# Reshaping a nanobody interface with a putative Se/S carrier protein

The target is a putative Se/S carrier protein-like domain-containing protein from Lachnospiraceae, possibly a single domain of it: MREKKLQCILSFKNTVDALEMEQIGKKRELSGRLIPLPSVISAGCGLAWTTEPENKDLTLSVLKEEGLKPASVHEIVF

The starting binder is a 121-residue nanobody (VHH): QWQLVESGGGLVQAGGSLRLSCTASGFTISGYYMGWYRQTAGNEREWVAWIYDDGDTNYADSVKGRFTISRDNAKNTVYLQMNSLKPEDTAVYYCAALKVDYEIRRLSFYWGQGTPVTVSS

Backbone model:
Amino acid sequence: MREKKLQCILSFKNTVDALEMEQIGKKRELSGRLIPLPSVISAGCGLAWTTEPENKDLTLSVLKEEGLKPASVHEIVF
Amino acid sequence: QWQLVESGGGLVQAGGSLRLSCTASGFTISGYYMGWYRQTAGNEREWVAWIYDDGDTNYADSVKGRFTISRDNAKNTVYLQMNSLKPEDTAVYYCAALKVDYEIRRLSFYWGQGTPVTVSS
């Protein structure tokens, strides 16, 4: 059984951005992974990135450097 | 070796129904989130639906109430029942698989080749 815990979840405007997020995560060795968009988040392209809350600022800083803007940022138990 | 093969697309009049199927080979879908996307010419792929490994579902607002995603793990197949079709549903529909994996393994995200659907008025 998967243990649910507080996560930082990034949504994206379109699928291209969500897939680019995964490529950046791999390239920059970010902690996290793609998930299907959680049902509590109704905006976005059906994909989201999840990471630990402690990684939020680093992740957003890396995305700013790479030129990728998430559509929204959430902290949700997932 | 592995692949997702969609079928069931075609031409249908507005108000009609189609059922799309997607069969996986080379892997078992029981360890995956399964979904559908669609794409019109000149546009980005649009998310349509997900069915989770536990059977929960999620839909894009544009199809909610009209489309139903389901899975049959024993047949290694996922379905999209499309009812009350509109001309704006015209697209190539792609099956998608996203691995349910918590560890360092980067996910195996797989696309099918697509099945075209045309809804005429």

Numbering runs sequentially along each chain, with no antibody scheme. Every structure here is modeled, so read each effect on binding as a prediction rather than a measurement.

The site centers on target P36, a strand residue surrounded by binder Y33 (CDR1), W50 and Y52 (CDR2), and L98 (CDR3). Nearby target loops offer backbone hydrogen bonds at L37 and G46, while the binder's framework and CDR3 meet the helical target residues T15, V16 and L19. All replacements are in the binder, and each design is built on the running best, initially the starting sequence.

## Design 1

For Y to L at position 52 with L to F at position 98, the model expects binding to fall sharply. Binder Y52 rests on target P36 and hydrogen bonds to the L37 backbone, while binder L98 covers target I35 and P36. Leucine lacks tyrosine's hydroxyl and phenylalanine may crowd the strand, but the variant has no reliable pose in which to check. Neither replacement is kept.

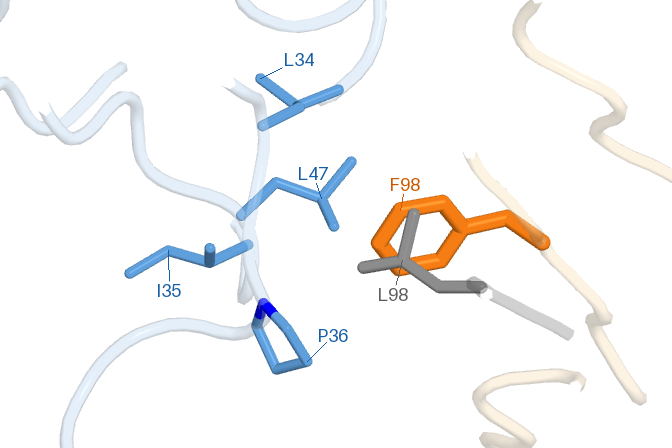
L to F at position 98 beside target I35, P36 and L47, with the old side chain gray, the new one orange and target residues blue. Here and below, any dashes link polar atoms that lie close in one sampled model; the text follows the consensus of the predictions, so the two can differ.

## Design 2

With Y to A at position 33 and W to Y at position 50, the variant is predicted to bind far less strongly than the running best. Both original rings touch target P36, and binder W50 also lies against target G46 and L47, hydrogen bonding to the G46 backbone. No dependable pose emerges, plausibly because too much nonpolar surface is gone. The starting sequence stays.

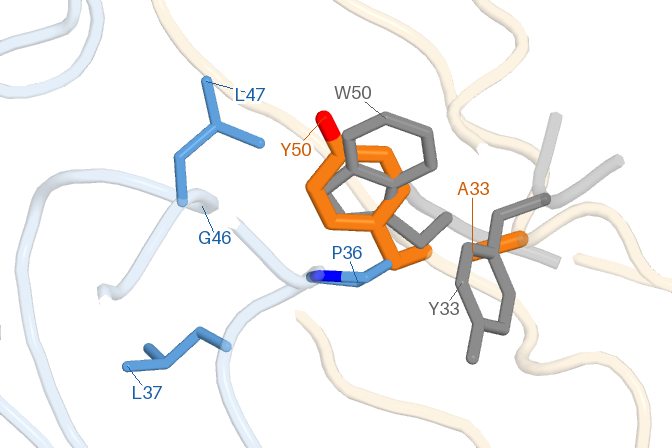
W to Y at position 50 and Y to A at position 33, near target P36, G46 and L47.

## Design 3

For N to F at position 58 and L to F at position 107, the computed result is a large loss relative to the running best. Binder N58, in CDR2, hydrogen bonds to the target's L37 backbone and touches S39. Binder L107, in CDR3, only grazes target E22. A phenyl ring cannot supply asparagine's hydrogen bond, which may be why the model cannot place this variant. It is dropped.

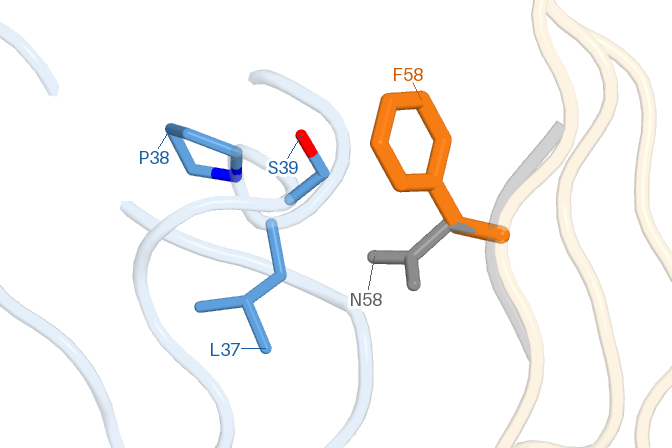
N to F at position 58, overlaid on the earlier pose beside target L37, P38 and S39.

## Design 4

For Y to M at position 33 and Y to I at position 52, binding is expected to fall. Both tyrosines contact target P36, and aromatic faces generally pair well with a proline ring. The replacements remain hydrophobic but give up those faces and their hydroxyls. That is only a possible cause, since the new pose is uncertain. The running best is unchanged.

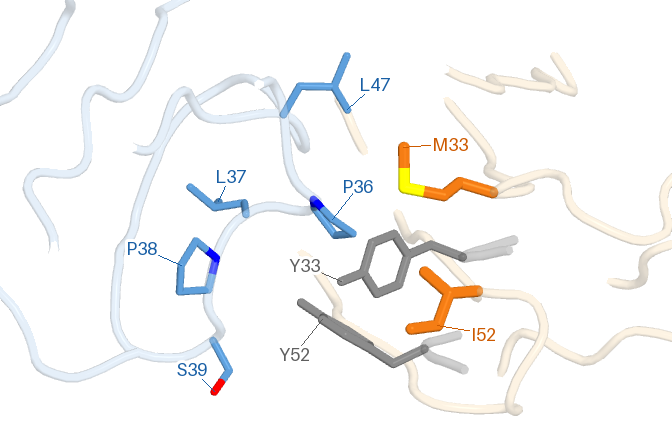
Y to I at position 52 and Y to M at position 33, around target P36 and L37.

## Design 5

The variant with Y to N at position 52, N to D at position 58 and R to K at position 106 is predicted to bind much less strongly. Binder R106 merely brushes target K26, whereas binder Y52 and N58 both hydrogen bond to the target's L37 backbone. Aspartate has asparagine's shape but normally cannot donate a hydrogen bond, so it may suit that backbone poorly. No clear pose remains, and all three are discarded.

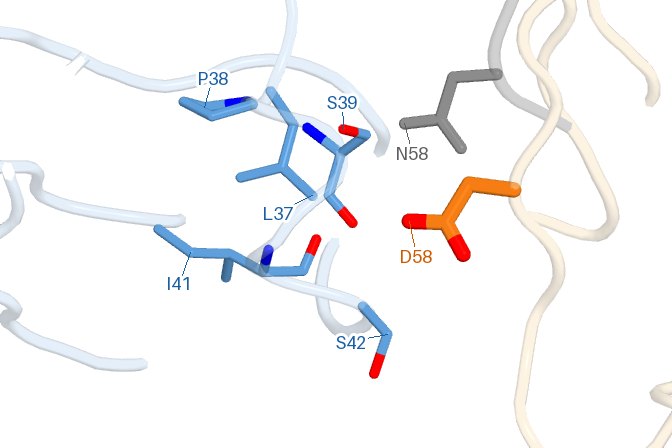
N to D at position 58, near target L37, P38 and S39.

## Design 6

For Y to N at position 52 and L to H at position 98, the modeled result is a large loss in binding. The original side chains both cover target P36, with binder L98 also reaching target I35. More polar replacements probably match this greasy patch badly, although the variant's contacts cannot be trusted. Neither is carried forward.

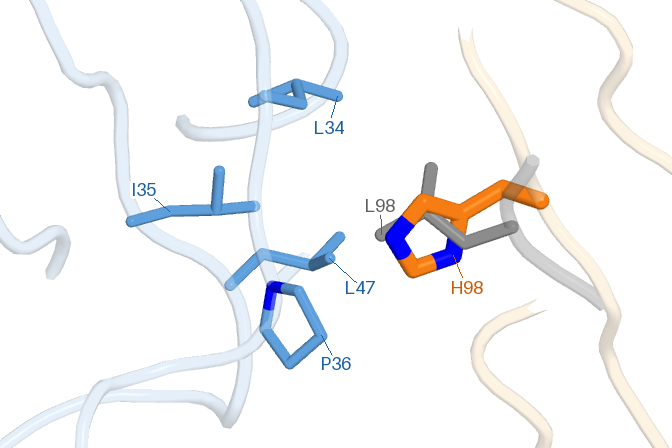
L to H at position 98, overlaid on the earlier pose beside target I35, P36 and L47.

## Design 7

For W to M at position 50 and D to Q at position 101, the model expects binding to drop steeply. Binder D101 hardly reaches target R33, so suspicion falls on position 50. Methionine offers neither tryptophan's broad face for target P36, G46 and L47 nor its hydrogen bond donor. The variant has no settled pose and is set aside.

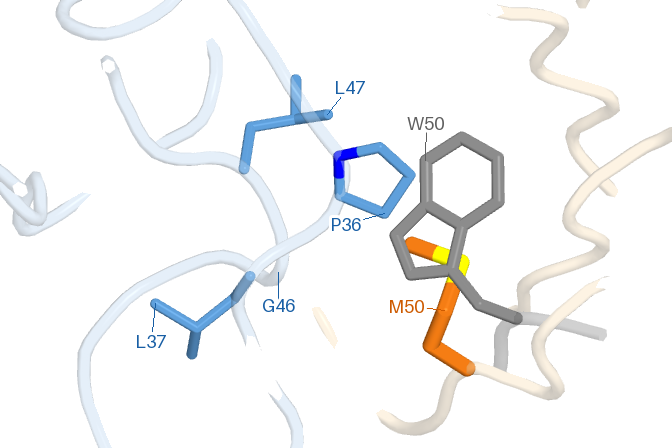
W to M at position 50, with target P36, G46 and L47.

## Design 8

With Y to M at position 52 and N to W at position 58, predicted binding is far weaker than for the running best. Both binder residues that hydrogen bond to the target's L37 backbone change at once, and tryptophan may be too bulky beside target S39. The model finds no convincing placement, and the starting sequence stands.

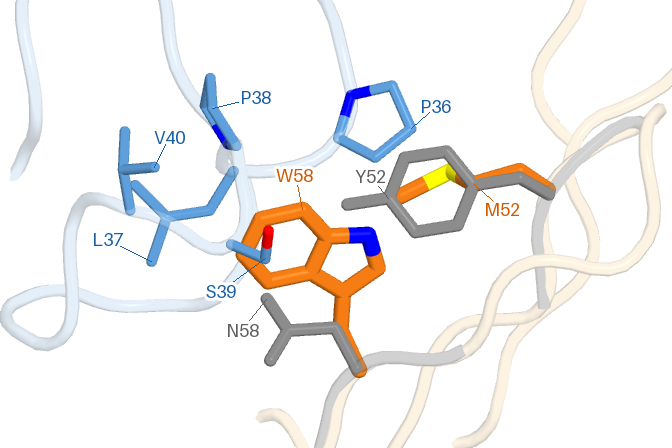
N to W at position 58 and Y to M at position 52, overlaid on the earlier pose near target P36, L37 and S39.

## Design 9

For V to A at position 100, Y to W at position 102 and I to E at position 104, the computed result is a gain over the running best. Binder Y102 leans only on target R33, whereas W102 spreads across target R2, R33, I35, T50 and F78. Binder A100 just skims target R33, and position 104 makes no lasting contact in either form.

The pose also shifts. Binder Y52 reaches target F78, the binder's K99 gains a backbone hydrogen bond to target R33, and binder L107 settles against target E22, while binder W111 leaves target T15. The larger indole ring is the likeliest contributor, though it is not tested alone. All three replacements enter the running best.

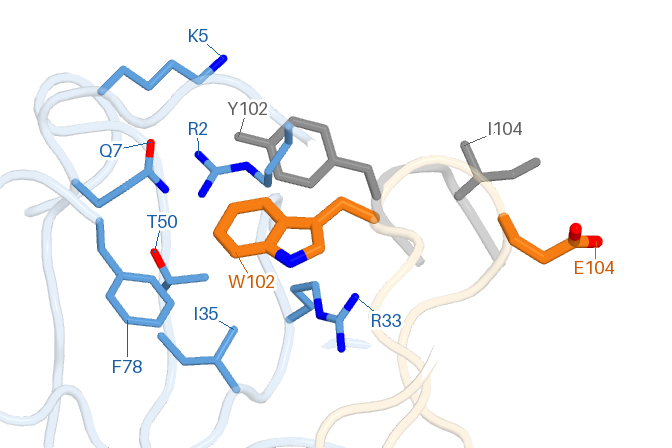
Y to W at position 102 and I to E at position 104, with target R2, R33, I35, T50 and F78.

## Design 10

For Y to R at position 52, K to F at position 99 and R to F at position 106, binding is expected to fall sharply. Binder Y52 contacts target P36, F78 and the L37 backbone, a largely nonpolar setting that may disfavor arginine. Binder K99 has its backbone bond to target R33 and binder R106 grazes target E22, so the phenylalanines might also disturb CDR3. Without a usable pose, the causes stay unresolved. None is retained.

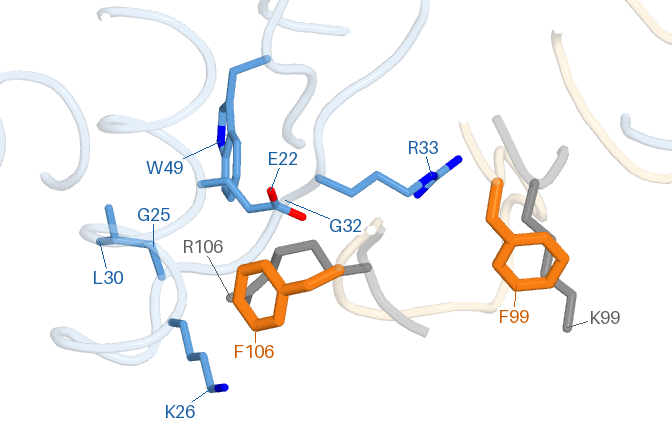
R to F at position 106 and K to F at position 99, near target E22, K26 and R33.

## Design 11

With L to M at position 98 and W to Y at position 102, the variant is predicted to bind less strongly than the running best. Binder M98 keeps target I35 and P36 and adds L47, which binder F109 loses. Binder Y102 holds target R2 and R33 and hydrogen bonds to R2, but releases I35, T50 and F78. Binder Y52 also gains a bond to the target's P36 backbone. The new hydrogen bonds apparently do not repay the lost packing, so design 9 stays.

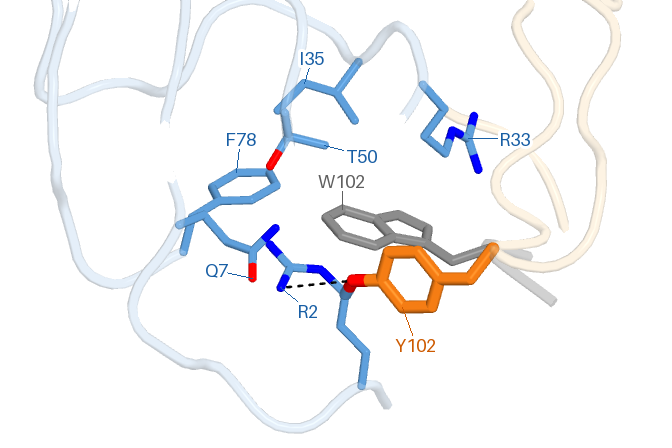
W to Y at position 102, among target R2, R33, I35, T50 and F78.

## Design 12

For Y to M at position 52 and L to F at position 107, the modeled result is a gain in binding. Binder M52 keeps target P36 but loses F78 and the L37 hydrogen bond. Binder F107 retains leucine's contacts with target E22 and L34 and adds L19, suggesting that the ring better spans helix and strand. Both are kept.

Each appeared in an earlier losing design (3 and 8) alongside a replacement of binder N58. That points to position 58 as the problem there, although CDR3 and the pose have changed since.

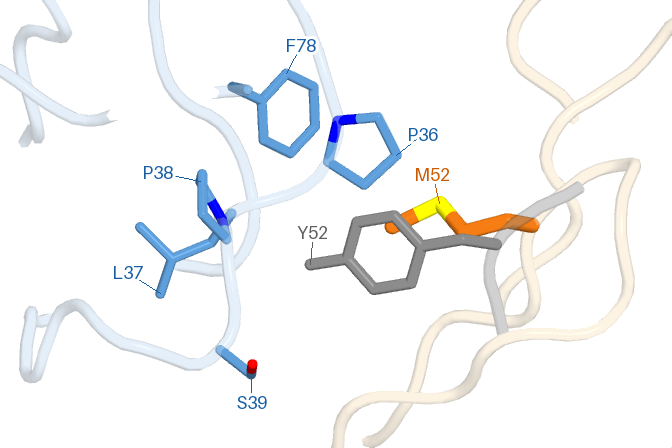
Y to M at position 52, beside target P36, L37 and F78.

## Design 13

For W to Y at position 102 and F to L at position 107, the model expects binding to fall a long way. Binder Y102 retains only target R33, and binder L107 has no stable hold on target L19, E22 or L34. New contacts elsewhere, including a hydrogen bond from binder Y37 to the target's C45 backbone, seem unable to offset the smaller side chains. Design 12 remains the running best.

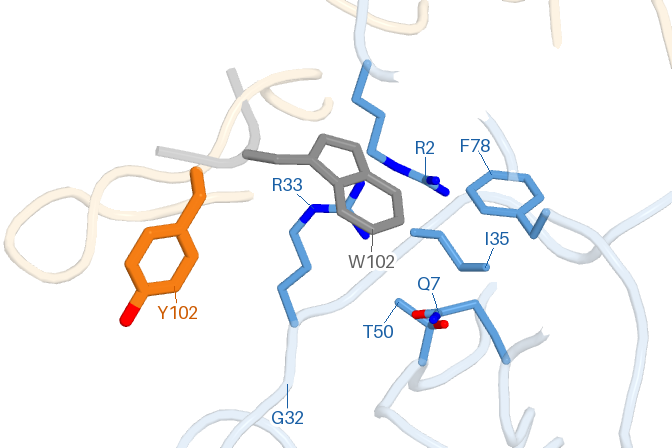
W to Y at position 102, with target R33, I35, T50 and F78.

## Design 14

With G to T at position 31 and S to K at position 108, the variant is predicted to bind more strongly than the running best. Neither position, in CDR1 and CDR3 respectively, touches the target consistently before or after, so the contacts do not explain the gain. Both replacements carry forward.

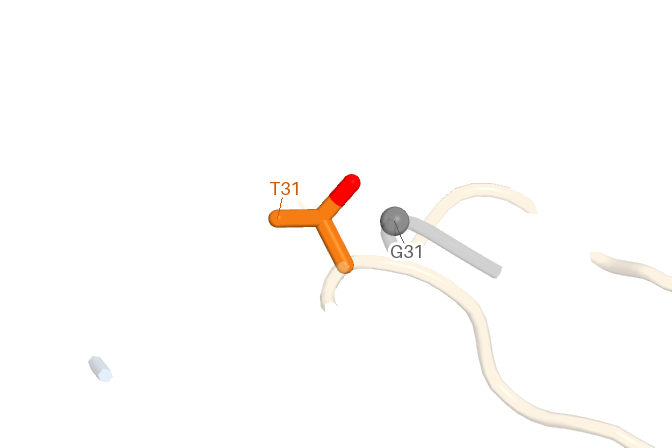
G to T at position 31, with no target residue close enough to draw.

## Design 15

For W to M at position 50, D to W at position 56 and L to D at position 98, the computed result is a large loss in binding. Binder W50 again gives up its ring and its bond to target G46, while binder D98 would bring a charge to nonpolar target I35 and P36. Either could be costly, and binder D56 has no regular contact to lose. The variant cannot be placed reliably and is dropped.

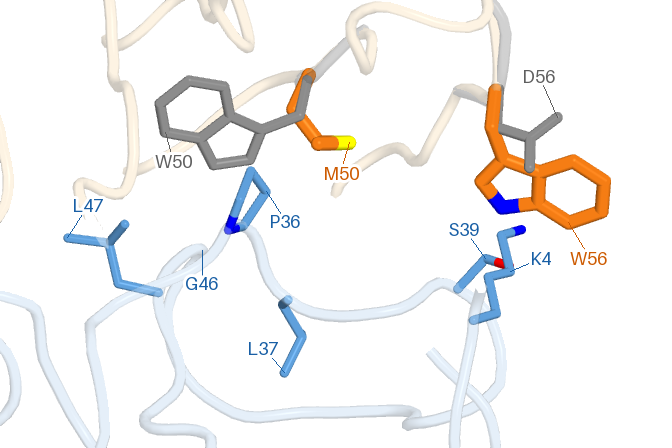
W to M at position 50 and D to W at position 56, overlaid on the earlier pose near target K4, P36 and G46.

## Design 16

For N to D at position 58 and F to M at position 107, binding is expected to fall. Binder D58 loses the hydrogen bond and only brushes target L37 and S39. Binder M107 keeps target E22 but not L19 or L34. The framework gains contacts with target N14, T15 and C45, while binder W50 and W102 lose packing against target G46 and Q7, respectively. Either replacement could be responsible, and neither is kept.

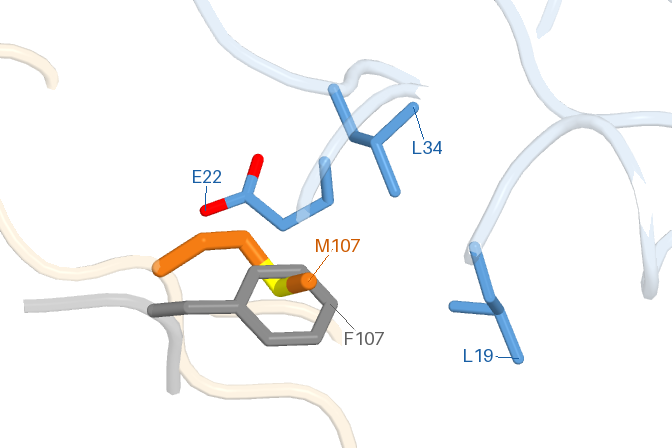
F to M at position 107, beside target L19, E22 and L34.

## Design 17

With Y to R at position 33 and F to L at position 107, predicted binding is far weaker than for the running best. One replacement trades a ring on target P36 for a flexible, charged chain, and the other shrinks the side chain covering target L19, E22 and L34. Both plausibly hurt, but the pose is too uncertain to say. The pair is discarded.

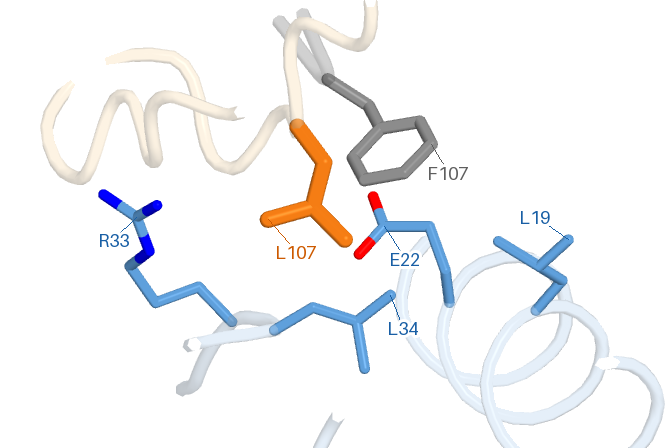
F to L at position 107, overlaid on the earlier pose with target L19, E22 and L34.

## What this target wants

The overall best is design 14: QWQLVESGGGLVQAGGSLRLSCTASGFTISTYYMGWYRQTAGNEREWVAWIMDDGDTNYADSVKGRFTISRDNAKNTVYLQMNSLKPEDTAVYYCAALKADWEERRFKFYWGQGTPVTVSS

It combines the replacements from designs 9, 12 and 14. Its predicted binding is far better than the starting nanobody's, though the modeled interface is only moderately certain.

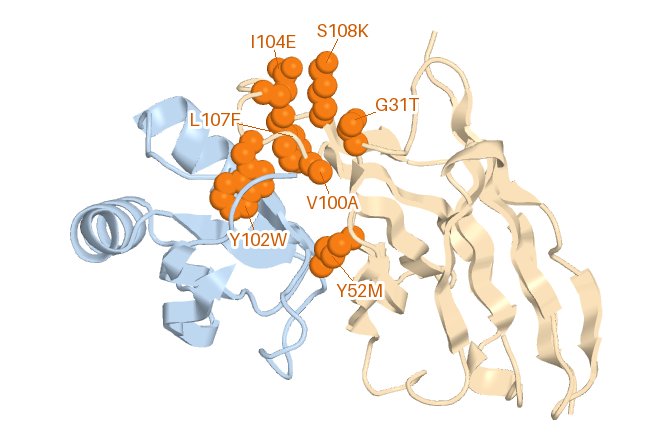
The final complex, with the target pale blue, the binder pale orange and side chains that differ from the start as orange spheres.

The predictions favor a hydrophobic enclosure for target P36, with aromatic binder Y33 and W50 and aliphatic L98. Binder position 52 can take methionine, at least alongside F107. They also favor keeping the hydrogen bonds from binder W50 and N58 to the target backbone at G46 and L37.

In CDR3, the models prefer large aromatics: binder W102 across target R33, I35, T50 and F78, and binder F107 between target L19, E22 and L34. Since no replacement is tested alone, these preferences are inferred from combinations. On that evidence, the predictions argue against shrinking those rings, replacing binder N58, or putting charged or small polar side chains around target P36.